Biochemist: The target is ribonuclease P protein component 4 from Halobacterium salinarum: MASIAAERIDRLHTLARAAARTGDDDRAREYVRLARRLAERNRLTLPPAFRRFTCDDCDAVLVPGRNARVRTRSGHVVVTCDCGTHARYPYTG

The starting binder is an antibody Fv: VH: EVQLVQSGAEVKKPGASVKVSCKASGYTSTNIAIHWVRQAPGQGLEWIGGIIPLNGKTKYRQKFQGRVTMTADTSTSTVYMELSSLRSEDTAVYYCARLGRDPYTNEVQIGLEVWGQGTLVTVSS VL: DVQVTQSPSSLSASVGDRVTITCRSSQSNYDGSTYFYISWYLHKPGKAPQLLIYEDSNRASGVPDRFSGSGSGTDFTLTISSLQPEDFATYYCMQHSSGRLTFGQGTKVEIK

Predicted complex (target, then binder):
């Protein structure tokens, strides 16, 4: 069941990805920060897709091959942001 | 080519604070963290913390939490490390350092490739 | 906090010797909670540290091919295949775990 806040977070995530696709990284980061503040205020957990493809430290939308890299390591995927922050995720596909 | 140029040596009394600057020259991404590392006489390298200049986010080694503050001024390409409540054990050479980037792919490389020249901070009564 | 332990703390060797320095993390890269990279540095008095190896096994630009890094899980090594007179220095490993850094205590390499 989606709340109004959850729908707004999803919309902000969509806007952030669109901004990143056109190279407007400052705007993409702004949408990510807004979504995070909204989740915090409403005590919501951010969706897995949001957490996986946004940087926890610099708020970038992670675009593999442009501002992030993805490599496989020991049954996991490691995503590294240009800022140096990295995270490990299990294979899903 | 990226260079990191630090402020000059400092002599401080116990209980004072010191603020060391680290200026990046050359065009560089402001989202790459700048780290601070020190070496006291006869000791190894010790990480103090790091800052992402773009948004000011910091991470500090627990030992320094509460005594260290890192800030950034992106308009001057400068980061600062301030250490308060100084003790004689804080006498050290303080380095700023940044992660490397692949010159062809522009991908970050996880290793401190670019180092400042170091700043000697002496704390003596 | 993460602990990173180097071994040995010092060693003496002759020119031409193969030297191996080990670095052990209190975290494992096999466990699913965090991921980290190891880098290796050479440090001589009066100079800033010099990056030798980044991301476990990649040689930094300009570093001679006698230096190599390897390892996985908790155990990582720096190998100098044929020690040269200019290689006496203190060597450090460093663990980078998502913006948090931990240095080993260092290994002093002295020429016999």
């Amino acid at each position: 069941m989606a709340s109004i806040a959850a729908e707004r977070i999803d919309r902000l995530h969509t806007l952030a990805r669109a901004a990143a696709r056109t190279g407007d990284d400052d705007r993409a980061r702004e949408y990510v920060r807004l979504a995070r503040r909204l989740a915090e205020r409403n005590r919501l957990t951010l969706p897995p897709a949001f957490r996986r493809f946004t940087c926890d430290d610099c708020d970038a939308v992670l675009v593999p091959g442009r501002n992030a890299r993805v490599r496989t390591r020991s049954g996991h995927v490691v995503v590294t942001c240009d800022c140096g922050t990295h995270a490990r995720y299990p294979y899903t596909g | 080519e990226v260079q990191l140029v630090q402020s000059g040596a400092e002599v401080k009394k116990p209980g004072a604070s010191v603020k060391v600057s680290c200026k990046a020259s050359g065009y560089t991404s402001t989202n790459i963290a700048i780290h601070w590392v020190r070496q006291a006489p006869g000791q190894g390298l010790e990480w103090i913390g790091g800052i992402i200049p773009l948004n000011g986010k910091t991470k500090y080694r627990q030992k320094f939490q509460g005594r260290v503050t890192m800030t950034a001024d992106t308009s001057t390409s400068t980061v600062y490390m301030e250490l308060s409540s100084l003790r004689s054990e804080d006498t050290a050479v303080y380095y700023c350092a940044r992660l490397g980037r692949d010159p062809y792919t522009n991908e970050v490389q996880i290793g401190l490739e670019v180092w400042g020249q170091g700043t000697l901070v002496t704390v003596s009564s | 906090d993460v602990q990173v332990t180097q071994s040995p703390s010092s060693l003496s060797a002759s020119v031409g010797d193969r030297v191996t320095i080990t670095c052990r993390s209190s975290q494992s890269n096999y466990d699913g909670s965090t991921y980290f990279y190891i880098s290796w540095y050479l440090h001589k008095p009066g100079k800033a540290p010099q990056l030798l190896i980044y991301e476990d096994s990649n040689r930094a630009s300009g570093v001679p091919d006698r230096f190599s890094g390897s390892g996985s899980g908790t155990d990582f090594t720096l190998t100098i295949s044929s020690l040269q007179p200019e290689d006496f220095a203190t060597y450090y490993c460093m663990q980078h775990s998502s913006g948090r850094l931990t240095f080993g205590q260092g290994t002093k390499v002295e020429i016999k």

Where do they meet?

Structural biologist: The heavy chain (HC) covers the target's acidic loops around Asp57 and Asp82. The light chain (LC) lies along strands bearing Arg69, Arg71, Arg73, His86 and Arg88. Residues without a chain label are the target's, and numbering is sequential along each chain. Every structure and change in binding here is a computed prediction, with nothing measured.

Biochemist: With that Fv as the baseline, what about HC Arg101→Asn with LC Tyr35→Glu, LC Tyr37→Lys and LC Glu55→Gln?

Structural biologist: This candidate is predicted to be severely damaging. It removes side chains that form salt bridges with Asp82, Arg69 and Arg71, plus two rings resting on the strands. No reliable pose emerges, and the blame cannot be divided.

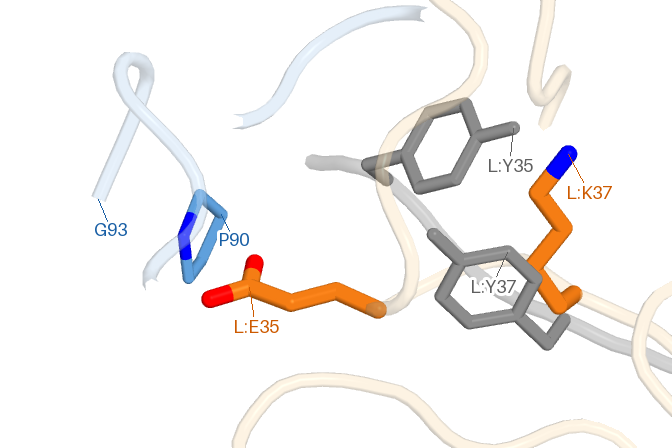
LC Tyr35→Glu and LC Tyr37→Lys with Pro90 and Gly93, the old binder overlaid on the new pose (old side chains gray, new orange, target blue). The close-ups each come from a single predicted structure, whose polar contacts are dashed; the text follows the consensus of the predictions, so the two can differ.

Biochemist: And HC Val108→Gln with LC Ser33→Glu, LC Tyr35→Ile and LC Tyr37→Met?

Structural biologist: It underperforms badly in silico, leaving its placement uncertain. Aliphatic side chains may substitute poorly for the tyrosines against Val78, His86 and Arg88, though HC Val108, beside Asp82, changes too.

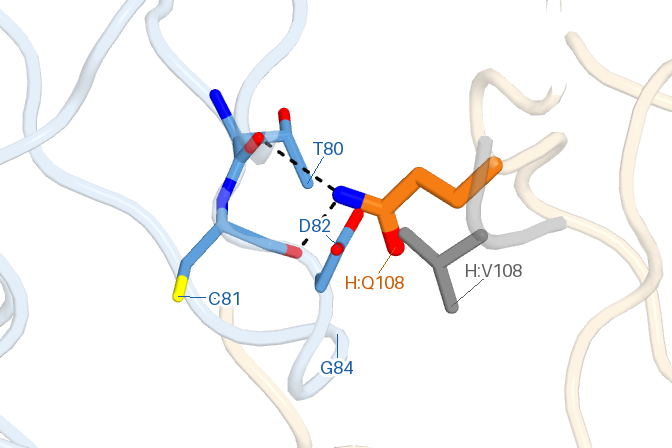
HC Val108→Gln with Thr80, Cys81, Asp82 and Gly84.

Biochemist: What about just LC Asp31→Ser and LC Ser33→Asn?

Structural biologist: The pair is predicted to be harmless, without displacing the baseline. LC position 31 gives up its backbone hydrogen bond to Arg88 while LC Asn33 gains one, plausibly an even trade within CDR-L1.

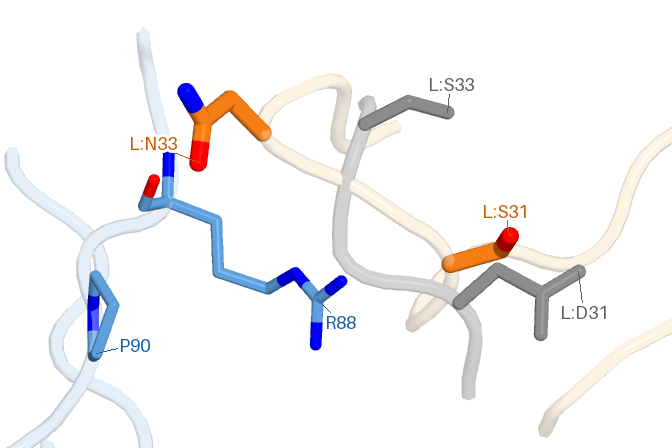
LC Ser33→Asn and LC Asp31→Ser with Arg88 and Pro90.

Biochemist: How about HC Arg101→Asn, HC Val108→Ser, LC Tyr35→Val and LC Tyr37→Ser?

Structural biologist: That candidate is predicted to bind far more weakly and has no dependable pose. Smaller side chains probably leave Asp82 and the surface around His86 poorly covered.

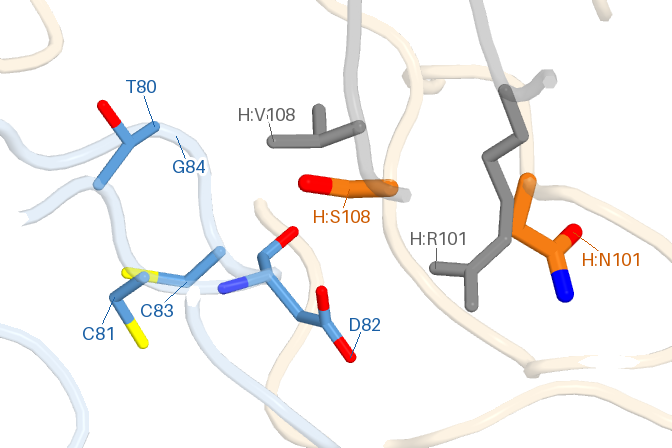
HC Val108→Ser and HC Arg101→Asn with Thr80 through Gly84.

Biochemist: Suppose we combine HC Glu107→Asp, HC Ile110→Leu, LC Thr34→Asn and LC Phe36→Asn?

Structural biologist: They are predicted to be tolerated, and the baseline stays. The shorter acid still pairs with Arg71, and HC Leu110 reaches beyond Gly84 to Thr80 and His86. Lost hydrogen bonds to Arg69, Arg73 and Arg88 may offset that packing.

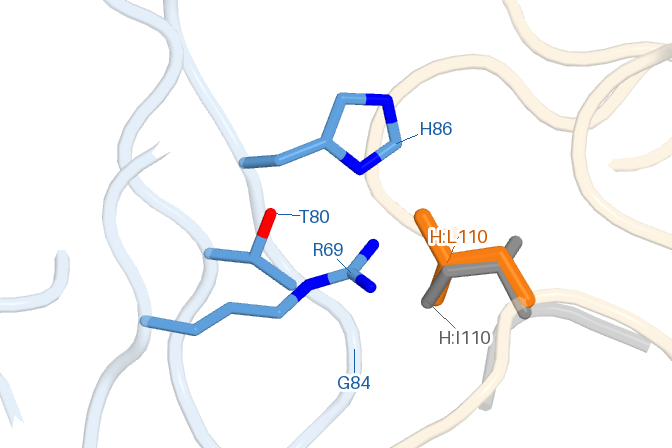
HC Ile110→Leu with Arg69, Thr80, Gly84 and His86.

Biochemist: What do LC Tyr30→Asp and LC Tyr35→Trp do?

Structural biologist: They probably underperform in silico. LC Tyr30 only grazes Arg88 to begin with. The tryptophan spreads across the strands but lacks the tyrosine's hydrogen bond to Arg73, so a bigger ring may be no better fit.

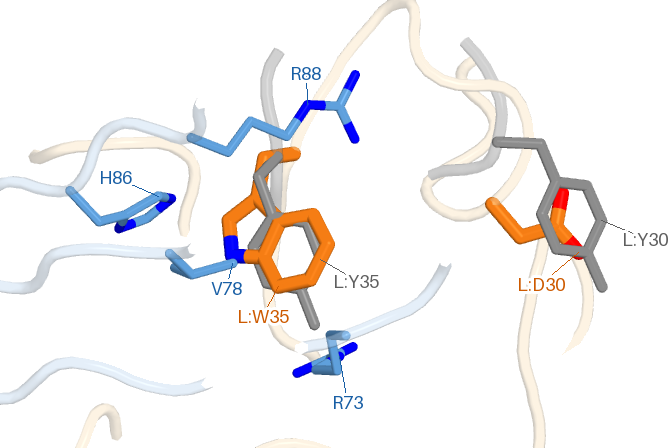
LC Tyr35→Trp and LC Tyr30→Asp with Arg73, Val78, His86 and Arg88.

Biochemist: And HC Asn31→Gln with HC Glu107→Gln?

Structural biologist: Predicted binding is about unchanged, so neither is kept. HC Gln31 hydrogen-bonds to Arg29 and rests against Cys58 and Cys83, perhaps compensating for the salt bridges lost from HC Glu107 to Arg71 and from HC Arg101 to Asp82.

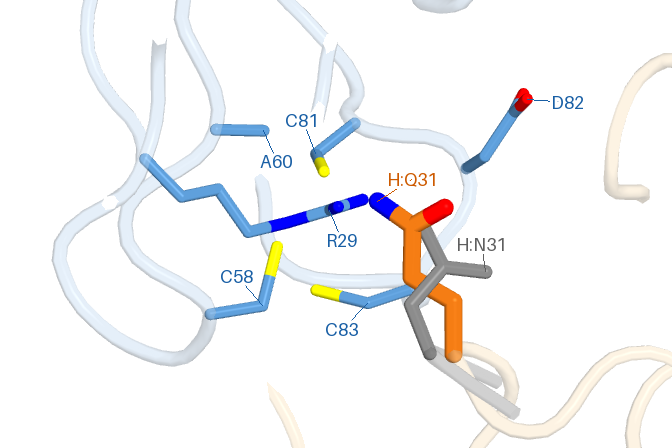
HC Asn31→Gln with Arg29, Cys58 and Cys83.

Biochemist: What of HC Arg101→Lys, LC Tyr30→Asp, LC Gly32→Glu and LC Tyr37→His?

Structural biologist: This set matches the baseline in silico and is left aside. The lysine fails to hold Asp82, and the histidine only brushes His86. In possible compensation, LC Glu32 meets His76 and makes a backbone hydrogen bond to Arg88.

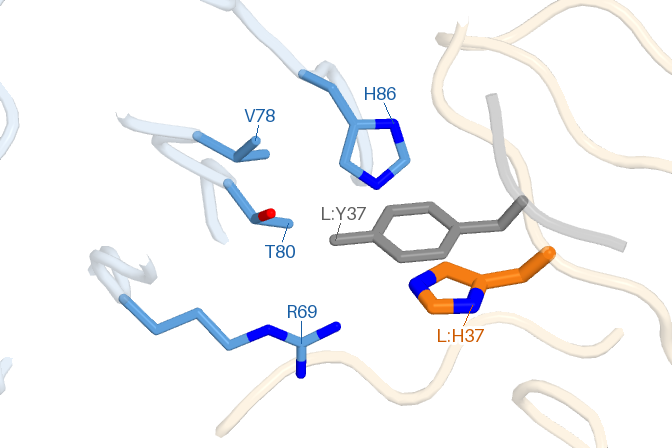
LC Tyr37→His with Arg69, Val78, Thr80 and His86.

Biochemist: What if LC Asp31→Ser and LC Ser33→Asn come with LC Asp56→Glu and LC His96→Asp?

Structural biologist: The combination is predicted to improve binding and becomes the baseline. The longer LC Glu56 reaches Arg73 for a salt bridge, while LC Asp96 holds His86 through a backbone hydrogen bond. Since the first pair is neutral alone, the gain likely involves one or both added acids, which suit this basic face.

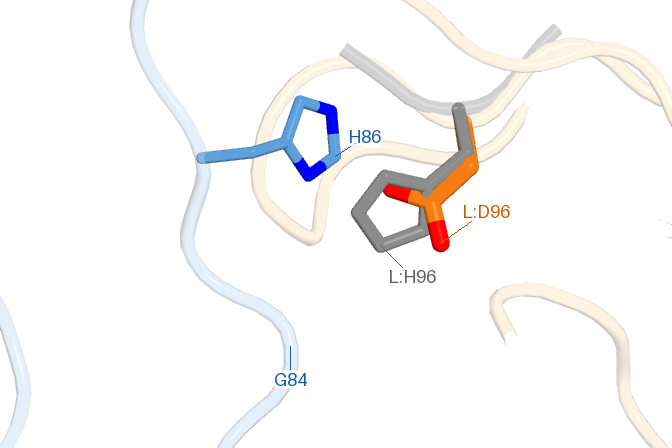
LC His96→Asp with Gly84 and His86.

Biochemist: From there, how do HC Ile52→Leu, HC Lys59→Asn, LC Ser31→Glu and LC Tyr37→Glu fare?

Structural biologist: They are predicted to be harmful. LC Glu37 gains salt bridges to Arg71 and Arg73 but forfeits the tyrosine's hydrogen bonds to Arg69 and Thr80. Meanwhile Asp57 loses its salt bridges with HC Lys57 and HC Lys59. The new charge pairs apparently cannot cover the losses.

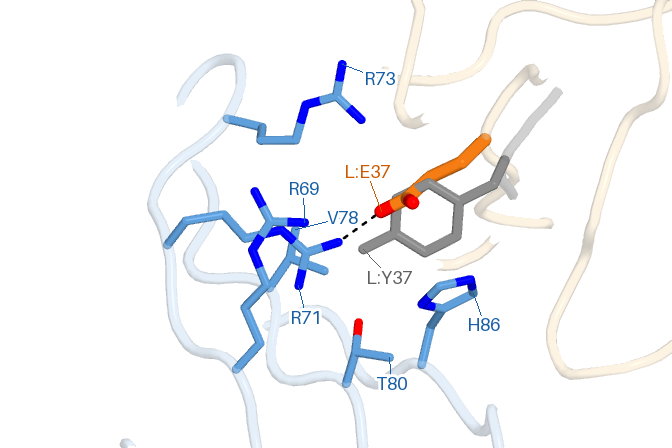
LC Tyr37→Glu with Arg69, Arg71, Arg73, Thr80 and His86.

Biochemist: And HC Thr30→Asn with LC Tyr30→Pro?

Structural biologist: This candidate outperforms the baseline in silico and replaces it. The contacts offer no clear reason: HC position 30 has no stable partner either way, LC position 30 keeps its backbone bond to Arg88, and changes elsewhere are mixed. Proline might stiffen CDR-L1 usefully.

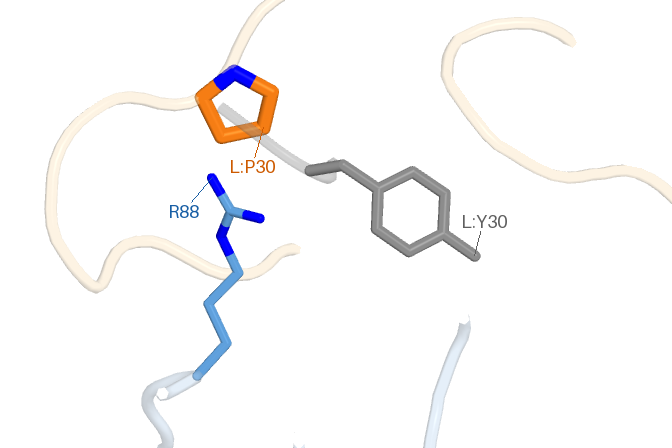
LC Tyr30→Pro with Arg88, the old binder overlaid on the new pose.

Biochemist: What about HC Asn31→Met and HC Asn55→Arg?

Structural biologist: Together they are predicted to impair binding. HC Arg55 trades a hydrogen bond to the Asp57 backbone for a salt bridge with Asp59, but approaches the target's Arg29 and Arg33. Repulsion may contribute, as may the loss of CDR-H3 salt bridges.

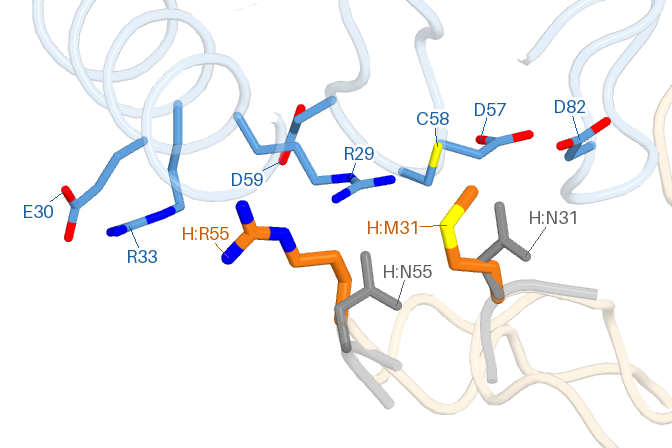
HC Asn55→Arg and HC Asn31→Met with the target's Arg29, Arg33, Asp57 and Asp59.

Biochemist: How about HC Asn31→His with LC Ser98→Asn?

Structural biologist: The candidate is predicted to bind more weakly. HC His31 settles against Asp82 and Cys83, while LC Asn98 keeps the hydrogen bonds to His86 but loses serine's packing there. HC Ala33 also loses its backbone bond to Cys83, hinting that added bulk shifts the fit.

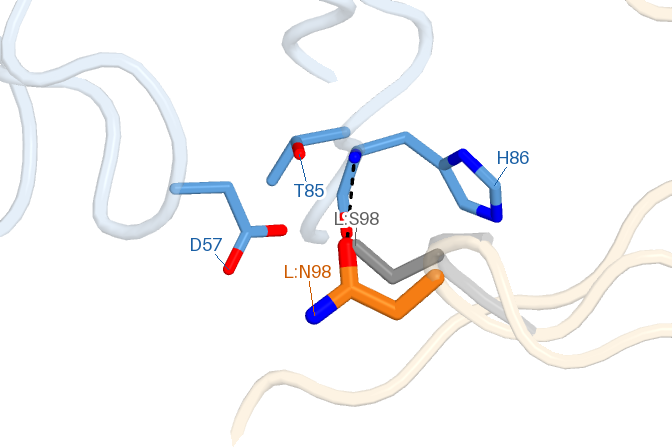
LC Ser98→Asn with Asp57, Thr85 and His86.

Biochemist: And HC Val108→Lys with LC Glu55→Trp?

Structural biologist: These are predicted to be very damaging, and no trustworthy complex results. Both original residues engage Arg69, so removing an acidic partner while introducing a positive charge nearby is plausibly costly.

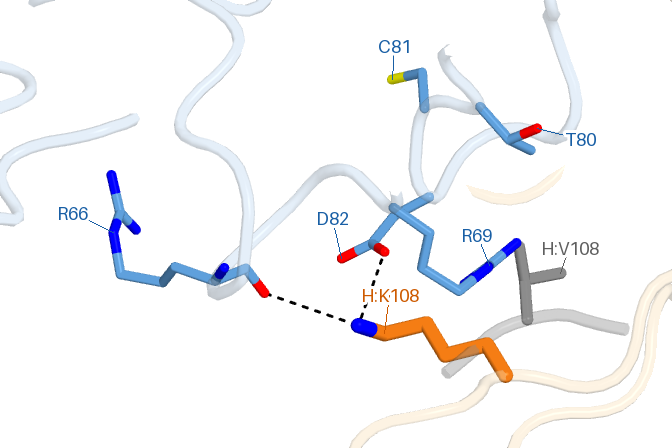
HC Val108→Lys with Arg66, Arg69 and Asp82.

Biochemist: What happens with HC Ala33→Arg and LC Phe36→Val?

Structural biologist: The pair is predicted to be advantageous and joins the baseline. HC Arg33 retains the backbone bond to Cys83, and its long, charged side chain adds a salt bridge to Asp57 and a hydrogen bond to Thr85. LC position 36 has no lasting contact either way, making arginine the likelier contributor, though it is not isolated.

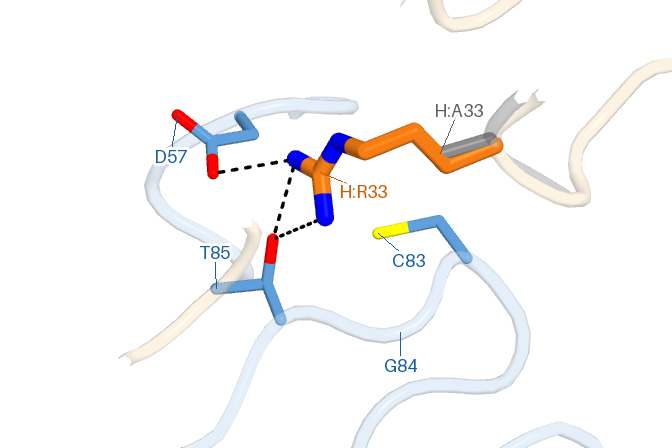
HC Ala33→Arg with Asp57, Cys83 and Thr85.

Biochemist: Then HC Arg33→Leu with LC Tyr35→Trp?

Structural biologist: That is predicted to impair binding greatly. Leucine cannot supply the polar bonds to Asp57 and Thr85, and tryptophan again loses the Arg73 hydrogen bond, along with packing against His86 and Ala87. Both edits may contribute.

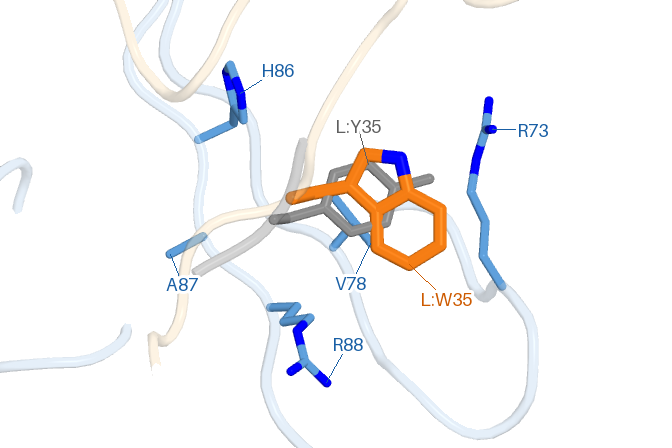
LC Tyr35→Trp with Arg73, Val78, His86, Ala87 and Arg88.

Biochemist: What about LC Gly32→Asp and LC Asn33→Tyr?

Structural biologist: They are predicted to be tolerated but are not carried forward. LC Tyr33 preserves the backbone pairing with Arg88 and the packing against Tyr89. Asparagine's additional bond to Arg88 disappears, perhaps balanced by a backbone bond from LC Asp32.

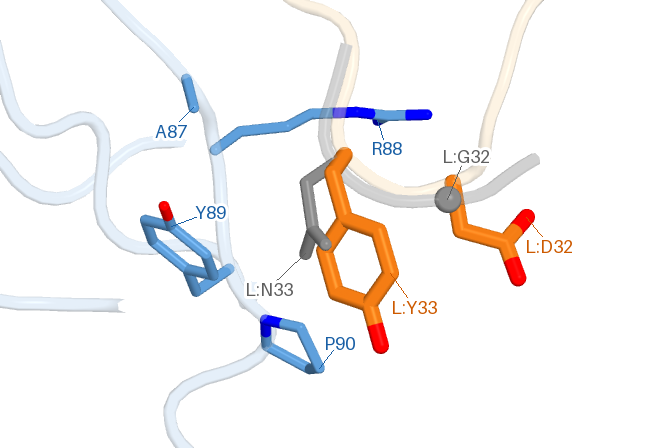
LC Asn33→Tyr and LC Gly32→Asp with Arg88 and Tyr89.

Biochemist: And HC Arg33→Ala, LC Ser31→Asp, LC Asn33→Asp and LC Glu56→Asp?

Structural biologist: This candidate underperforms in silico. LC Asp56 still pairs with Arg73, but alanine surrenders the bonds to Asp57 and Thr85, and LC Asp33 loses Tyr89 and a bond to Arg88. That fits a useful role for HC Arg33 without proving it.

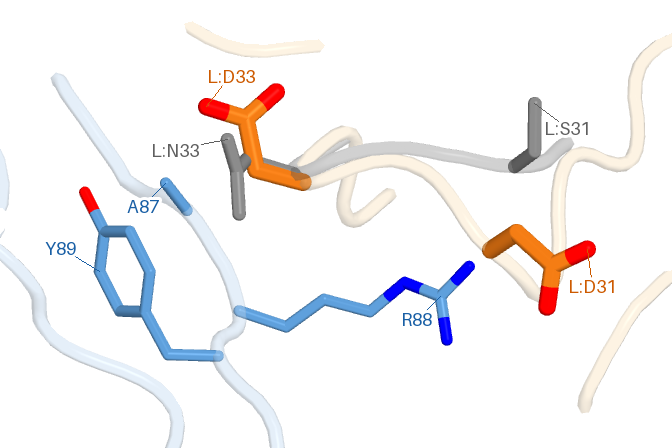
LC Asn33→Asp and LC Ser31→Asp with Ala87, Arg88 and Tyr89.

Biochemist: Which design comes out best overall?

Structural biologist: The one carrying HC Thr30→Asn, HC Ala33→Arg, LC Tyr30→Pro, LC Asp31→Ser, LC Ser33→Asn, LC Phe36→Val, LC Asp56→Glu and LC His96→Asp. It is predicted to bind far more tightly than the starting Fv, with a confidently modelled interface. Its sequence is: VH: EVQLVQSGAEVKKPGASVKVSCKASGYTSNNIRIHWVRQAPGQGLEWIGGIIPLNGKTKYRQKFQGRVTMTADTSTSTVYMELSSLRSEDTAVYYCARLGRDPYTNEVQIGLEVWGQGTLVTVSS VL: DVQVTQSPSSLSASVGDRVTITCRSSQSNPSGNTYVYISWYLHKPGKAPQLLIYEESNRASGVPDRFSGSGSGTDFTLTISSLQPEDFATYYCMQDSSGRLTFGQGTKVEIK

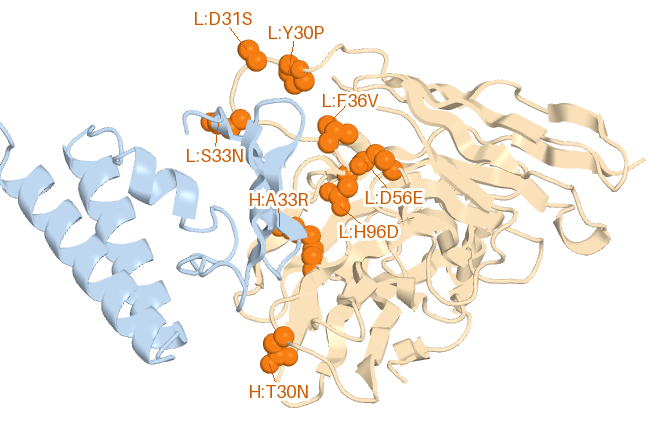
The whole final complex, with the target pale blue, the binder pale orange and side chains differing from the start as orange spheres.

Biochemist: So what does this target want from a binder?

Structural biologist: The edits come in groups, so individual preferences are inferred. At the acidic loops, the predictions favor positive side chains: HC Arg33, HC Lys57 and HC Lys59 around Asp57, with hydrophobic HC Ile52 alongside. At the basic strands they favor acids, LC Glu55 and LC Glu56, facing Arg69 and Arg73. The salt bridges from HC Arg101 and HC Glu107 seem more dispensable.

They also favor tyrosines that combine packing with hydrogen bonding at LC positions 35 and 37, although histidine is tolerated at the latter in one combination. Compact HC Val108 and LC Ser98 appear to suit their sites, while backbone hydrogen bonds from CDR-L1 and CDR-L3 hold Arg88 and His86.

The predictions argue against replacing LC Tyr35 or HC Val108, stripping Asp57 of its partners, or placing positive charge beside the target's Arg29 or Arg69. A new salt bridge looks most promising when the existing packing and hydrogen bonds survive around it.